# Mutating a helical minibinder against a class I SAM-dependent methyltransferase

The binder covers a surface of a class I SAM-dependent methyltransferase where helices near the N-terminus lie beside strands and a loop from near the C-terminus. Leucines and aromatic residues make much of this surface nonpolar, with charged side chains scattered among them.

Target sequence: MNEKFIQLSRELKHRPILEKALGHFPNLPLVAIDCGCGAGNESAYLLSKGFNVHAFDISIDAQKFCAERFKDDSKFIFYHESFENFNFPSASLIIASLSLFFCEPSYFYSVIKRMINALPKGGILIVDLLGTQDEWVAREPAKFIGFTYQDIADLFLFEFNLLFHKEIDENLPLLSGGIKAWHFHMLILQKK

The starting binder has 63 residues and three helices: MSEEEKLFEKGLKRMPKYVKNPEKVAKELKEAASDLSEEDKIRLSLQYFAGAKADEEVAKEME

Predicted complex (target, then binder):
């Protein structure tokens, strides 16, 4: 069951937002953090570009899969950790692909602060944040934090340049059947 | 075909560029629905439907 999830997750290519972000990558050490790495698709791409990758996920299946996938790559380190517990090493790029919004709300802002503090000047943060119209935010506000553009500006724009921002606000199918209203922001941020 | 199946098939058509073998994946996603936990189904839906829509929008900007 969990093996099938990871196998299907692996069938995806890495997200193109990572390629777009690397177009802005400055002369910094090739160190990246892959937050909620899953099957390791973004990690694999980063490794192919010469990065040392720190990857974490709470899933034991992700741990087992990545251990086999990257068994011969000394630049890859997996941590069986949550966002709440992970100790962010210094890094030039951090990606949290469709993962950060699962972080417990009481830890959310401290996690963001730790991610920001791990990045030097010119460092890149790639993150997806839920918007206020998302079905989860509406139905489970104690579990999911929704953001407006102003919230994003207040949180990031004193310390970051916003290099890319797009919103998804659309009803999309679920594997379990039915439709979910998705609203989220896709962000590429570069530390000033 | 049921209305849910039609919506599912329509969702799959969004992501051919970001899936190596779309016909294989479509079949496996349908089969997996009965075998996966609700958490895993939600995470795959996020990756394959919401993520594919997001990736489509990013790809337009990279041309």
């Amino acid at each position: 069951m969990n093996e099938k999830f990871i196998q299907l997750s692996r069938e995806l290519k890495h997200r193109p937002i990572l390629e777009k972000a690397l177009g802005h990558f400055p002369n910094l050490p090739l160190v990246a953090i892959d937050c909620g790495c899953g099957a390791g698709n973004e990690s694999a791409y980063l490794l192919s570009k010469g990065f040392n990758v720190h990857a974490f996920d709470i899933s034991i299946d992700a741990q087992k899969f990545c251990a086999e996938r990257f068994k011969d790559d000394s630049k890859f380190i997996f941590y069986h950790e949550s966002f709440e517990n992970f100790n962010f090493p210094s890094a030039s790029l951090i990606i949290a692909s469709l993962s950060l919004f699962f972080c417990e709300p009481s830890y959310f802002y401290s996690v963001i602060k730790r991610m920001i503090n791990a990045l030097p000047k010119g460092g890149i943060l790639i993150v997806d944040l839920l918007g206020t119209q998302d079905e989860w935010v509406a139905r489970e506000p104690a579990k999911f934090i929704g953001f407006t553009y102003q919230d994003i500006a207040d949180l990031f724009l004193f310390e970051f340049n916003l290099l890319f921002h797009k919103e998804i606000d659309e009803n999309l199918p679920l594997l379990s059947g039915g439709i979910k209203a998705w609203h989220f922001h896709m962000l590429i941020l570069q530390k000033k | 075909m049921s209305e849910e199946e039609k919506l599912f098939e329509k969702g799959l058509k969004r992501m051919p560029k970001y899936v190596k073998n779309p016909e294989k994946v479509a079949k496996e996603l349908k089969e997996a629905a009965s075998d996966l936990s609700e958490e895993d189904k939600i995470r795959l839906s996020l990756q394959y439907f919401a993520g594919a829509k997001a990736d489509e929008e990013v790809a337009k900007e990279m041309e």

All structures and changes in binding described here are a model's predictions, presumably reasonable but not measured. Each mutant is built on the running best, initially the starting design, and compared with it. Mutated residues always belong to the binder.

## E4S, L29W and M62E

Glu4 in helix 1 grazes target Gly178, Leu29 in helix 2 rests on target Leu175, and Met62 in helix 3 meets target Pro16 and Lys20. Computed binding goes down. Trp29 keeps the leucine's contact, but Glu62 only skims target Lys20, and binder Leu7 leaves target Ile179. Lost nonpolar contact may be the cost.

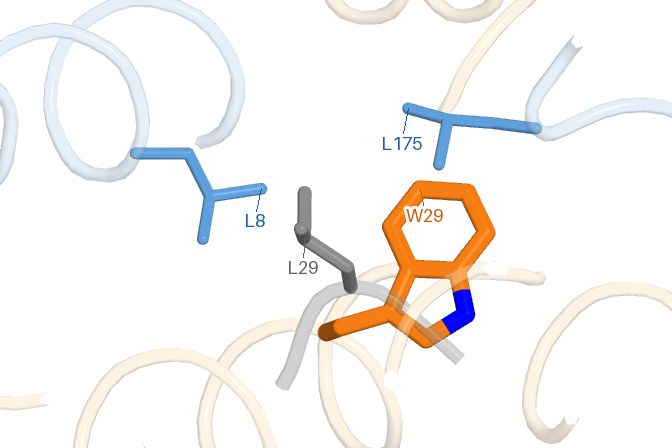
L29W beside target Leu8 and Leu175, with the old side chain gray, the new one orange and target residues blue. These views use one predicted model apiece and draw its polar contacts as dashes; the text goes by what most predictions agree on, which may be fewer bonds.

## V25A, D55N and V58I

Val25 in helix 2 touches target Glu11. In helix 3, Asp55 forms a salt bridge with target Arg15, and Val58 sits among target Pro16, Ile17, Phe164 and Met186. The mutations lower computed binding. Ile58 keeps the same partners, while Ala25 loosens its contact and Asn55 trades the salt bridge for a hydrogen bond. Either loss could contribute.

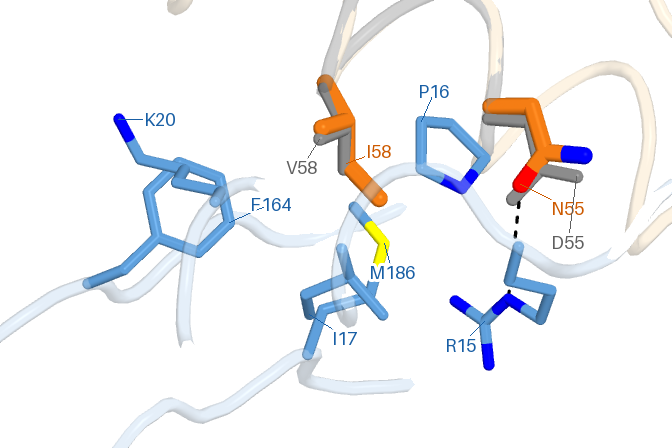
V58I and D55N with target Arg15, Pro16, Ile17, Phe164 and Met186.

## E28L, V58I and A59D

Glu28 in helix 2 lies against target Leu8, Val58 occupies its nonpolar patch, and Ala59 has no steady partner. Computed binding goes up, and this mutant becomes the running best. Leu28 and Ile58 keep their predecessors' partners, Asp59 brushes target Pro16, and binder Lys20 gains a hydrogen bond to the backbone of target Arg10. Added nonpolar surface may help, though no mutation is tested alone.

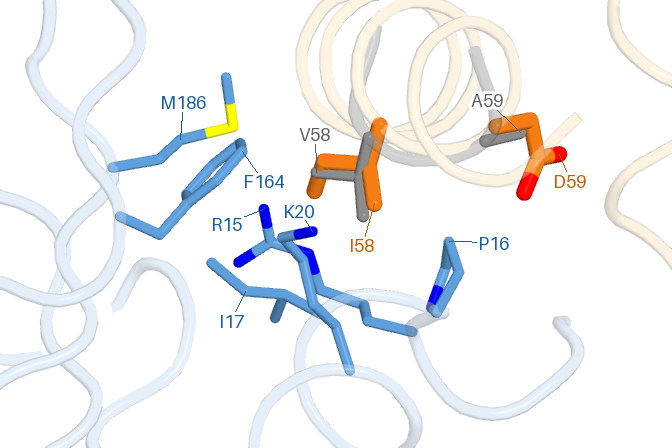
V58I and A59D with target Pro16, Ile17, Phe164 and Met186.

## L29F, A32S and A50L

Leu29 now touches target Leu8 and Leu175, Ala32 meets target Lys4, and Ala50 in helix 3 faces target Trp182 and Phe184. Here computed binding falls. Leu50 also reaches target Leu172, and Phe29 and Ser32 retain the old contacts. However, binder Glu4 loses target Gly178 and Ile179, and binder Phe8 loses target Pro173, suggesting that added bulk displaces helix 1.

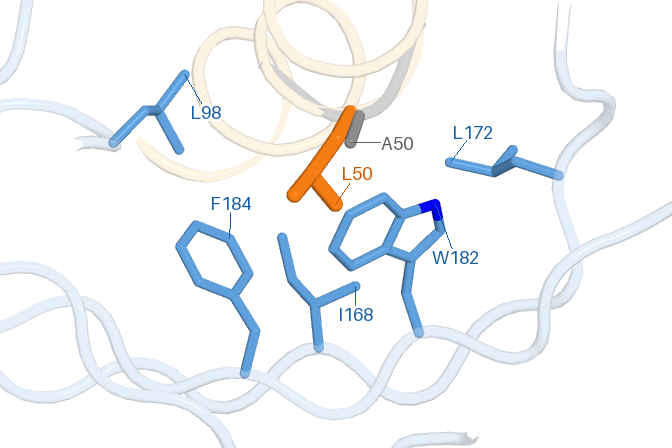
A50L among target Leu98, Leu172, Trp182 and Phe184.

## V19I, L29F and I42A

Val19, in the loop after helix 1, lightly touches target Glu11, Leu12 and Lys13. Leu29 spans its two target leucines, and Ile42 in helix 3 leans on target Trp136. Computed binding drops. Ala42 scarcely reaches the tryptophan, and the same helix 1 contacts disappear. Since A50L is absent, the shared L29F is the likelier cause of that shift.

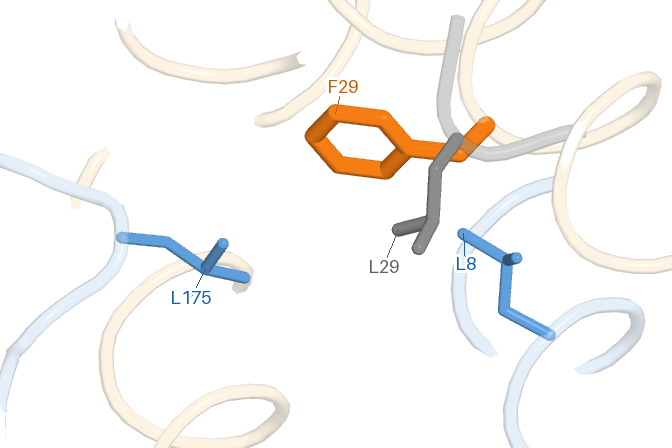
L29F with target Leu8 and Leu175.

## V25A, L29F and A50L

Val25 contacts target Glu11, Leu29 target Leu8 and Leu175, and Ala50 target Trp182 and Phe184. Computed binding stays about level, so the running best stands. Ala25 still reaches the glutamate and Leu50 adds target Leu172, while helix 1 sheds the same contacts. Gains and losses may cancel.

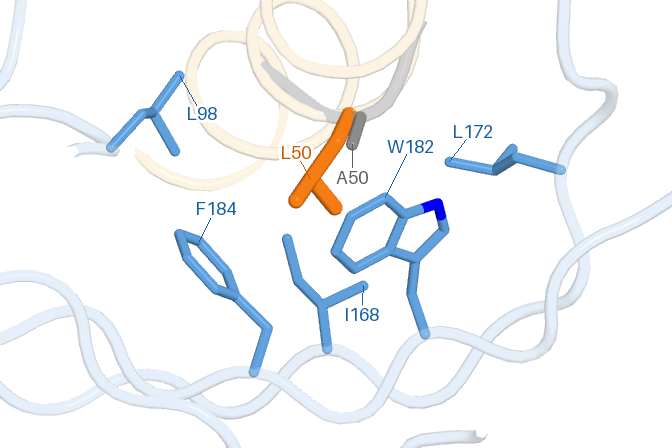
A50L with target Leu98, Ile168, Leu172, Trp182 and Phe184.

## V19I, L29F and A50L

The same Leu29 and Ala50 sites change together with Val19, which skims target Glu11 through Lys13. This combination sends computed binding down. Leu50 again reaches target Leu172 and helix 1 again loses contacts, while Ile19 finds no firmer hold. The preceding mutant suggests that V25A helps, V19I hurts, or both.

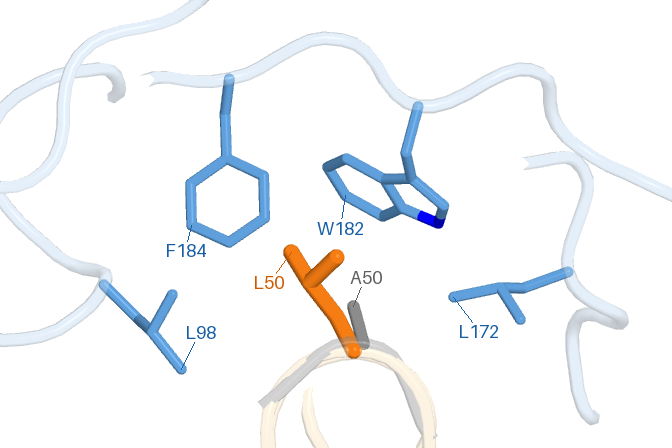
A50L facing target Leu98, Leu172, Trp182 and Phe184.

## R43K, F49I and E61R

Along helix 3, Arg43 lies against target Phe5 and Phe102, Phe49 covers target Pro173 and Leu175, and Glu61 forms a salt bridge with target Lys166. Computed binding goes down sharply. Lys43 keeps both partners, and Ile49 exchanges target Leu175 for Leu172. Arg61 hydrogen-bonds to the backbone of target His165 but brings positive charge near the lysine. Repulsion and the missing aromatic ring are both plausible causes.

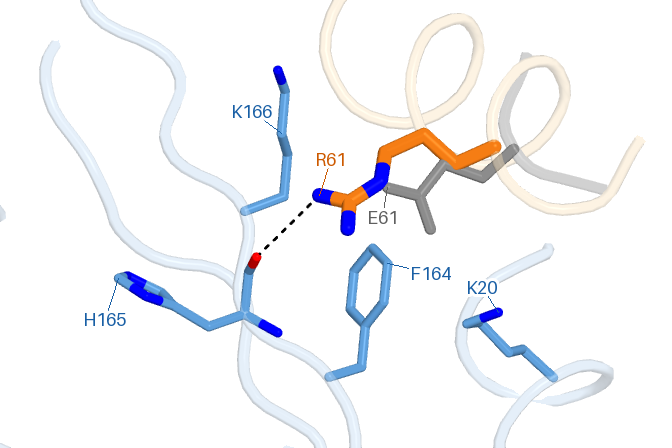
E61R near target Phe164, His165 and Lys166.

## L28E, Y48F and I58V

Leu28, on target Leu8, and Ile58, in its nonpolar patch, revert to their starting identities. Tyr48 in helix 3 touches target Leu8 and Leu12 and hydrogen-bonds to the former's backbone. Computed binding hardly moves, and the mutant is not kept. Phe48 retains the packing without the hydrogen bond, and Val58 loses target Met186. The ring at position 48 may matter more than its hydroxyl.

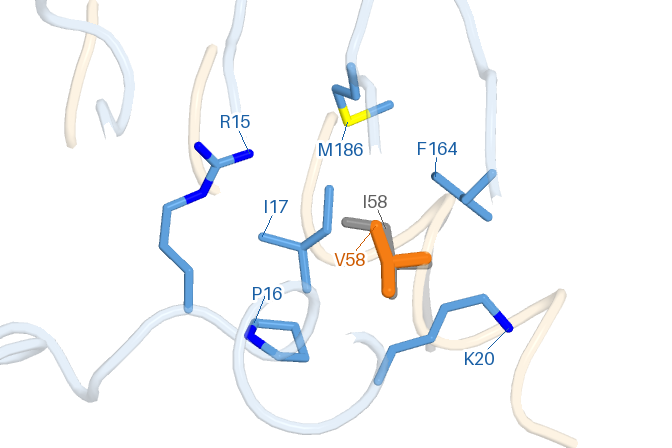
I58V with target Pro16, Ile17, Phe164 and Met186.

## E4V, S45L and I58W

Glu4 rests on target Gly178 and Ile179. Ser45 in helix 3 touches target Leu174 and hydrogen-bonds to the backbone of target Leu175, while Ile58 sits by target Pro16 and Phe164. Computed binding falls steeply. The binder can no longer be placed with confidence, so its new contacts are unknown. A leucine side chain cannot make serine's hydrogen bond, and either Leu45 or Trp58 may be too large.

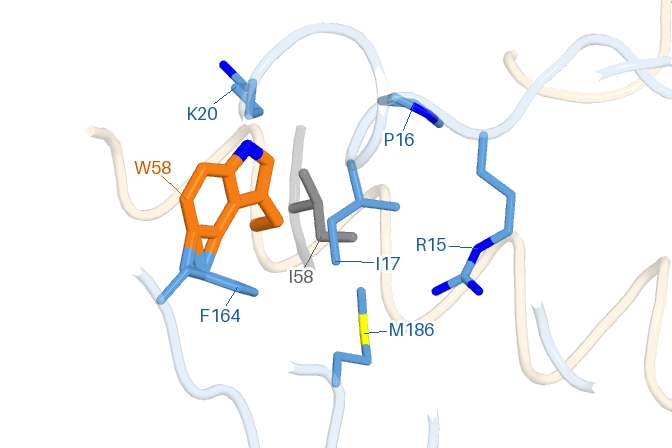
I58W with target Pro16, Ile17, Lys20, Phe164 and Met186.

## L28E, Y48F and D55N

Leu28 and Tyr48 both contact target Leu8, and Asp55 pairs with target Arg15. Computed binding is essentially unchanged, as is the running best. Glu28 still touches the leucine, Phe48 lies against target Leu8, Ser9 and Leu12, and Asn55 hydrogen-bonds to the arginine. A neutral polar residue therefore seems tolerable at position 55 in this combination.

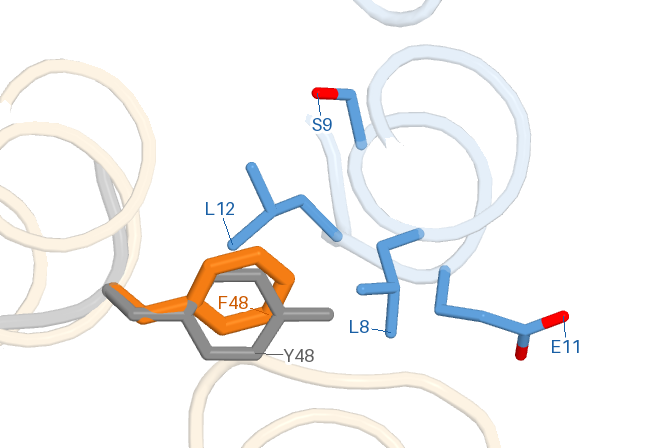
Y48F beside target Leu8, Ser9, Glu11 and Leu12.

## V19L, K20Y and N21Y

In the binder's loop, Lys20 hydrogen-bonds to the backbones of target Arg10, Glu11 and Leu12, while Val19 and Asn21 graze target Glu11. The result is a large drop in computed binding. None of the new residues holds a steady contact, and binder Lys17 loses its hydrogen bond to target Lys13. The bulkier loop probably cannot settle against the target's backbone.

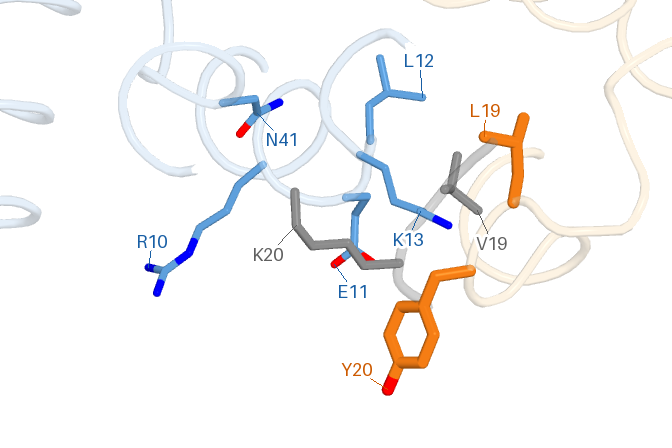
K20Y and V19L with target Arg10, Glu11, Leu12 and Lys13.

## F8S, L29A and D55L

Phe8 in helix 1 covers target Pro173, Leu29 meets target Leu8 and Leu175, and Asp55 engages target Arg15 and Pro16. Computed binding plunges. No reliable arrangement of the complex emerges. Shrinking two nonpolar residues may weaken both the interface and the binder's fold, and Leu55 offers the arginine no polar partner.

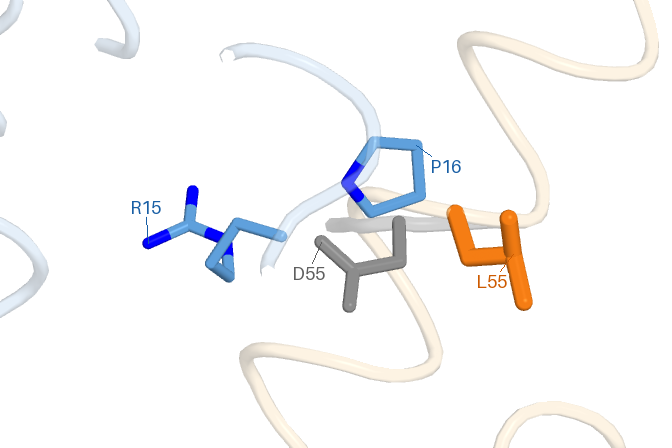
D55L with target Arg15 and Pro16.

## E38Q, A54V and D59I

In helix 3, Glu38 brushes target Ser176 and Asp59 target Pro16, while Ala54 nestles against target Ile168, Phe184 and Met186. Computed binding goes far down. Val54 loses target Ile168, Ile59 settles onto the proline, and binder Lys17 and Lys53 lose contacts. Branched valine may crowd a site suited to alanine, but the contacts do not explain so large a fall.

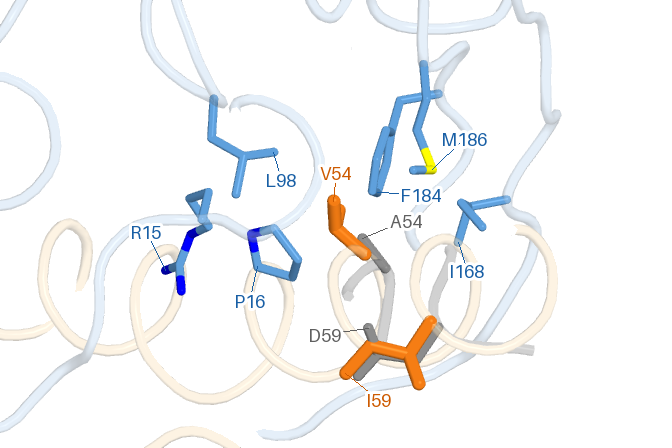
A54V and D59I with target Pro16, Ile168, Phe184 and Met186.

## P16A, V25A and A50L

Binder Pro16 in helix 1 has no steady target contact, Val25 touches target Glu11, and Ala50 faces target Trp182 and Phe184. Computed binding rises, making this mutant the running best. Leu50 keeps both aromatic partners and adds target Leu98 and Leu172, while Ala16 stays off the target and Ala25 only grazes it.

Leucine plausibly fills a nonpolar hollow. Earlier A50L mutants all carry L29F, which may mask a benefit, although replacing a helical proline could also explain the gain.

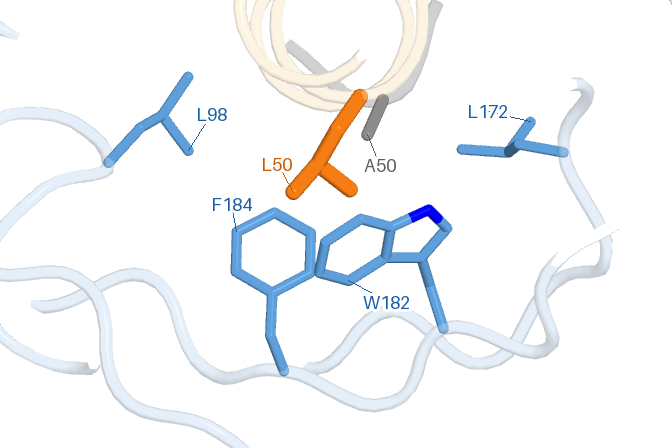
A50L beside target Leu98, Leu172, Trp182 and Phe184.

## V19I, E39A and I42A

Val19 now sits against target Glu11 and Leu12, Glu39 in helix 3 has no steady partner, and Ile42 rests on target Trp136. Computed binding goes down by a wide margin. Ile19 loses the leucine, Ala42 hardly reaches the tryptophan, and helix 1 loses contacts with target Gly178 and Ile179. Poorer packing at several sites is the likely reason.

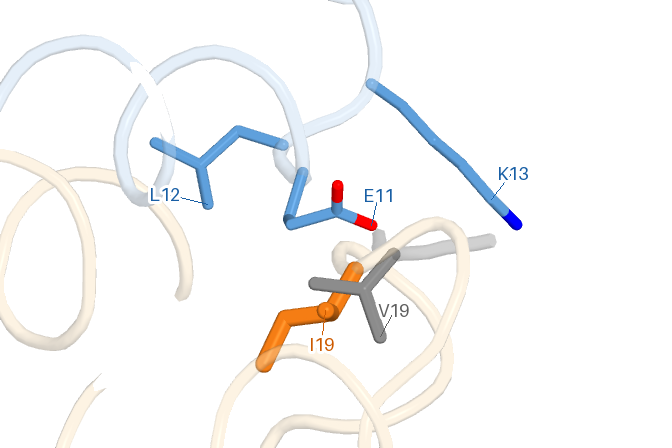
V19I with target Glu11, Leu12 and Lys13.

## The design carrying P16A, V25A, E28L, A50L, V58I and A59D

The overall best design has a confidently predicted interface and computed binding far above that of the start.

Final sequence: MSEEEKLFEKGLKRMAKYVKNPEKAAKLLKEAASDLSEEDKIRLSLQYFLGAKADEEIDKEME

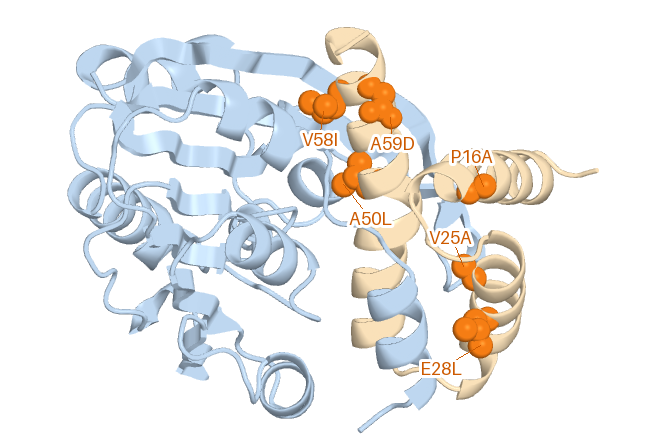
The final complex, with the target pale blue, the binder pale orange and side chains that differ from the start as orange spheres.

## What this target wants from a binder

The predictions favor an interface carried by helix 3, with nonpolar side chains at binder positions 42, 44, 46, 48, 49, 50 and 58. Leucine suits position 50, against target Trp182 and Phe184, while isoleucine or valine serves at 58 and tyrosine or phenylalanine at 48. Among the binder's polar residues, they favor Ser45 against the backbone of target Leu175, a hydrogen-bond acceptor at 55 for target Arg15, and acidic side chains near target Lys166. Binder Phe8, Leu29 and the loop bearing Val19 and Lys20 complete the interface.

Because the mutations come in groups, the warnings are tentative. The predictions disfavor aromatic residues at binder position 29 or in that loop, isoleucine at 19, alanine at 42, added bulk at 45 and 54, tryptophan at 58, and positive charge at 61.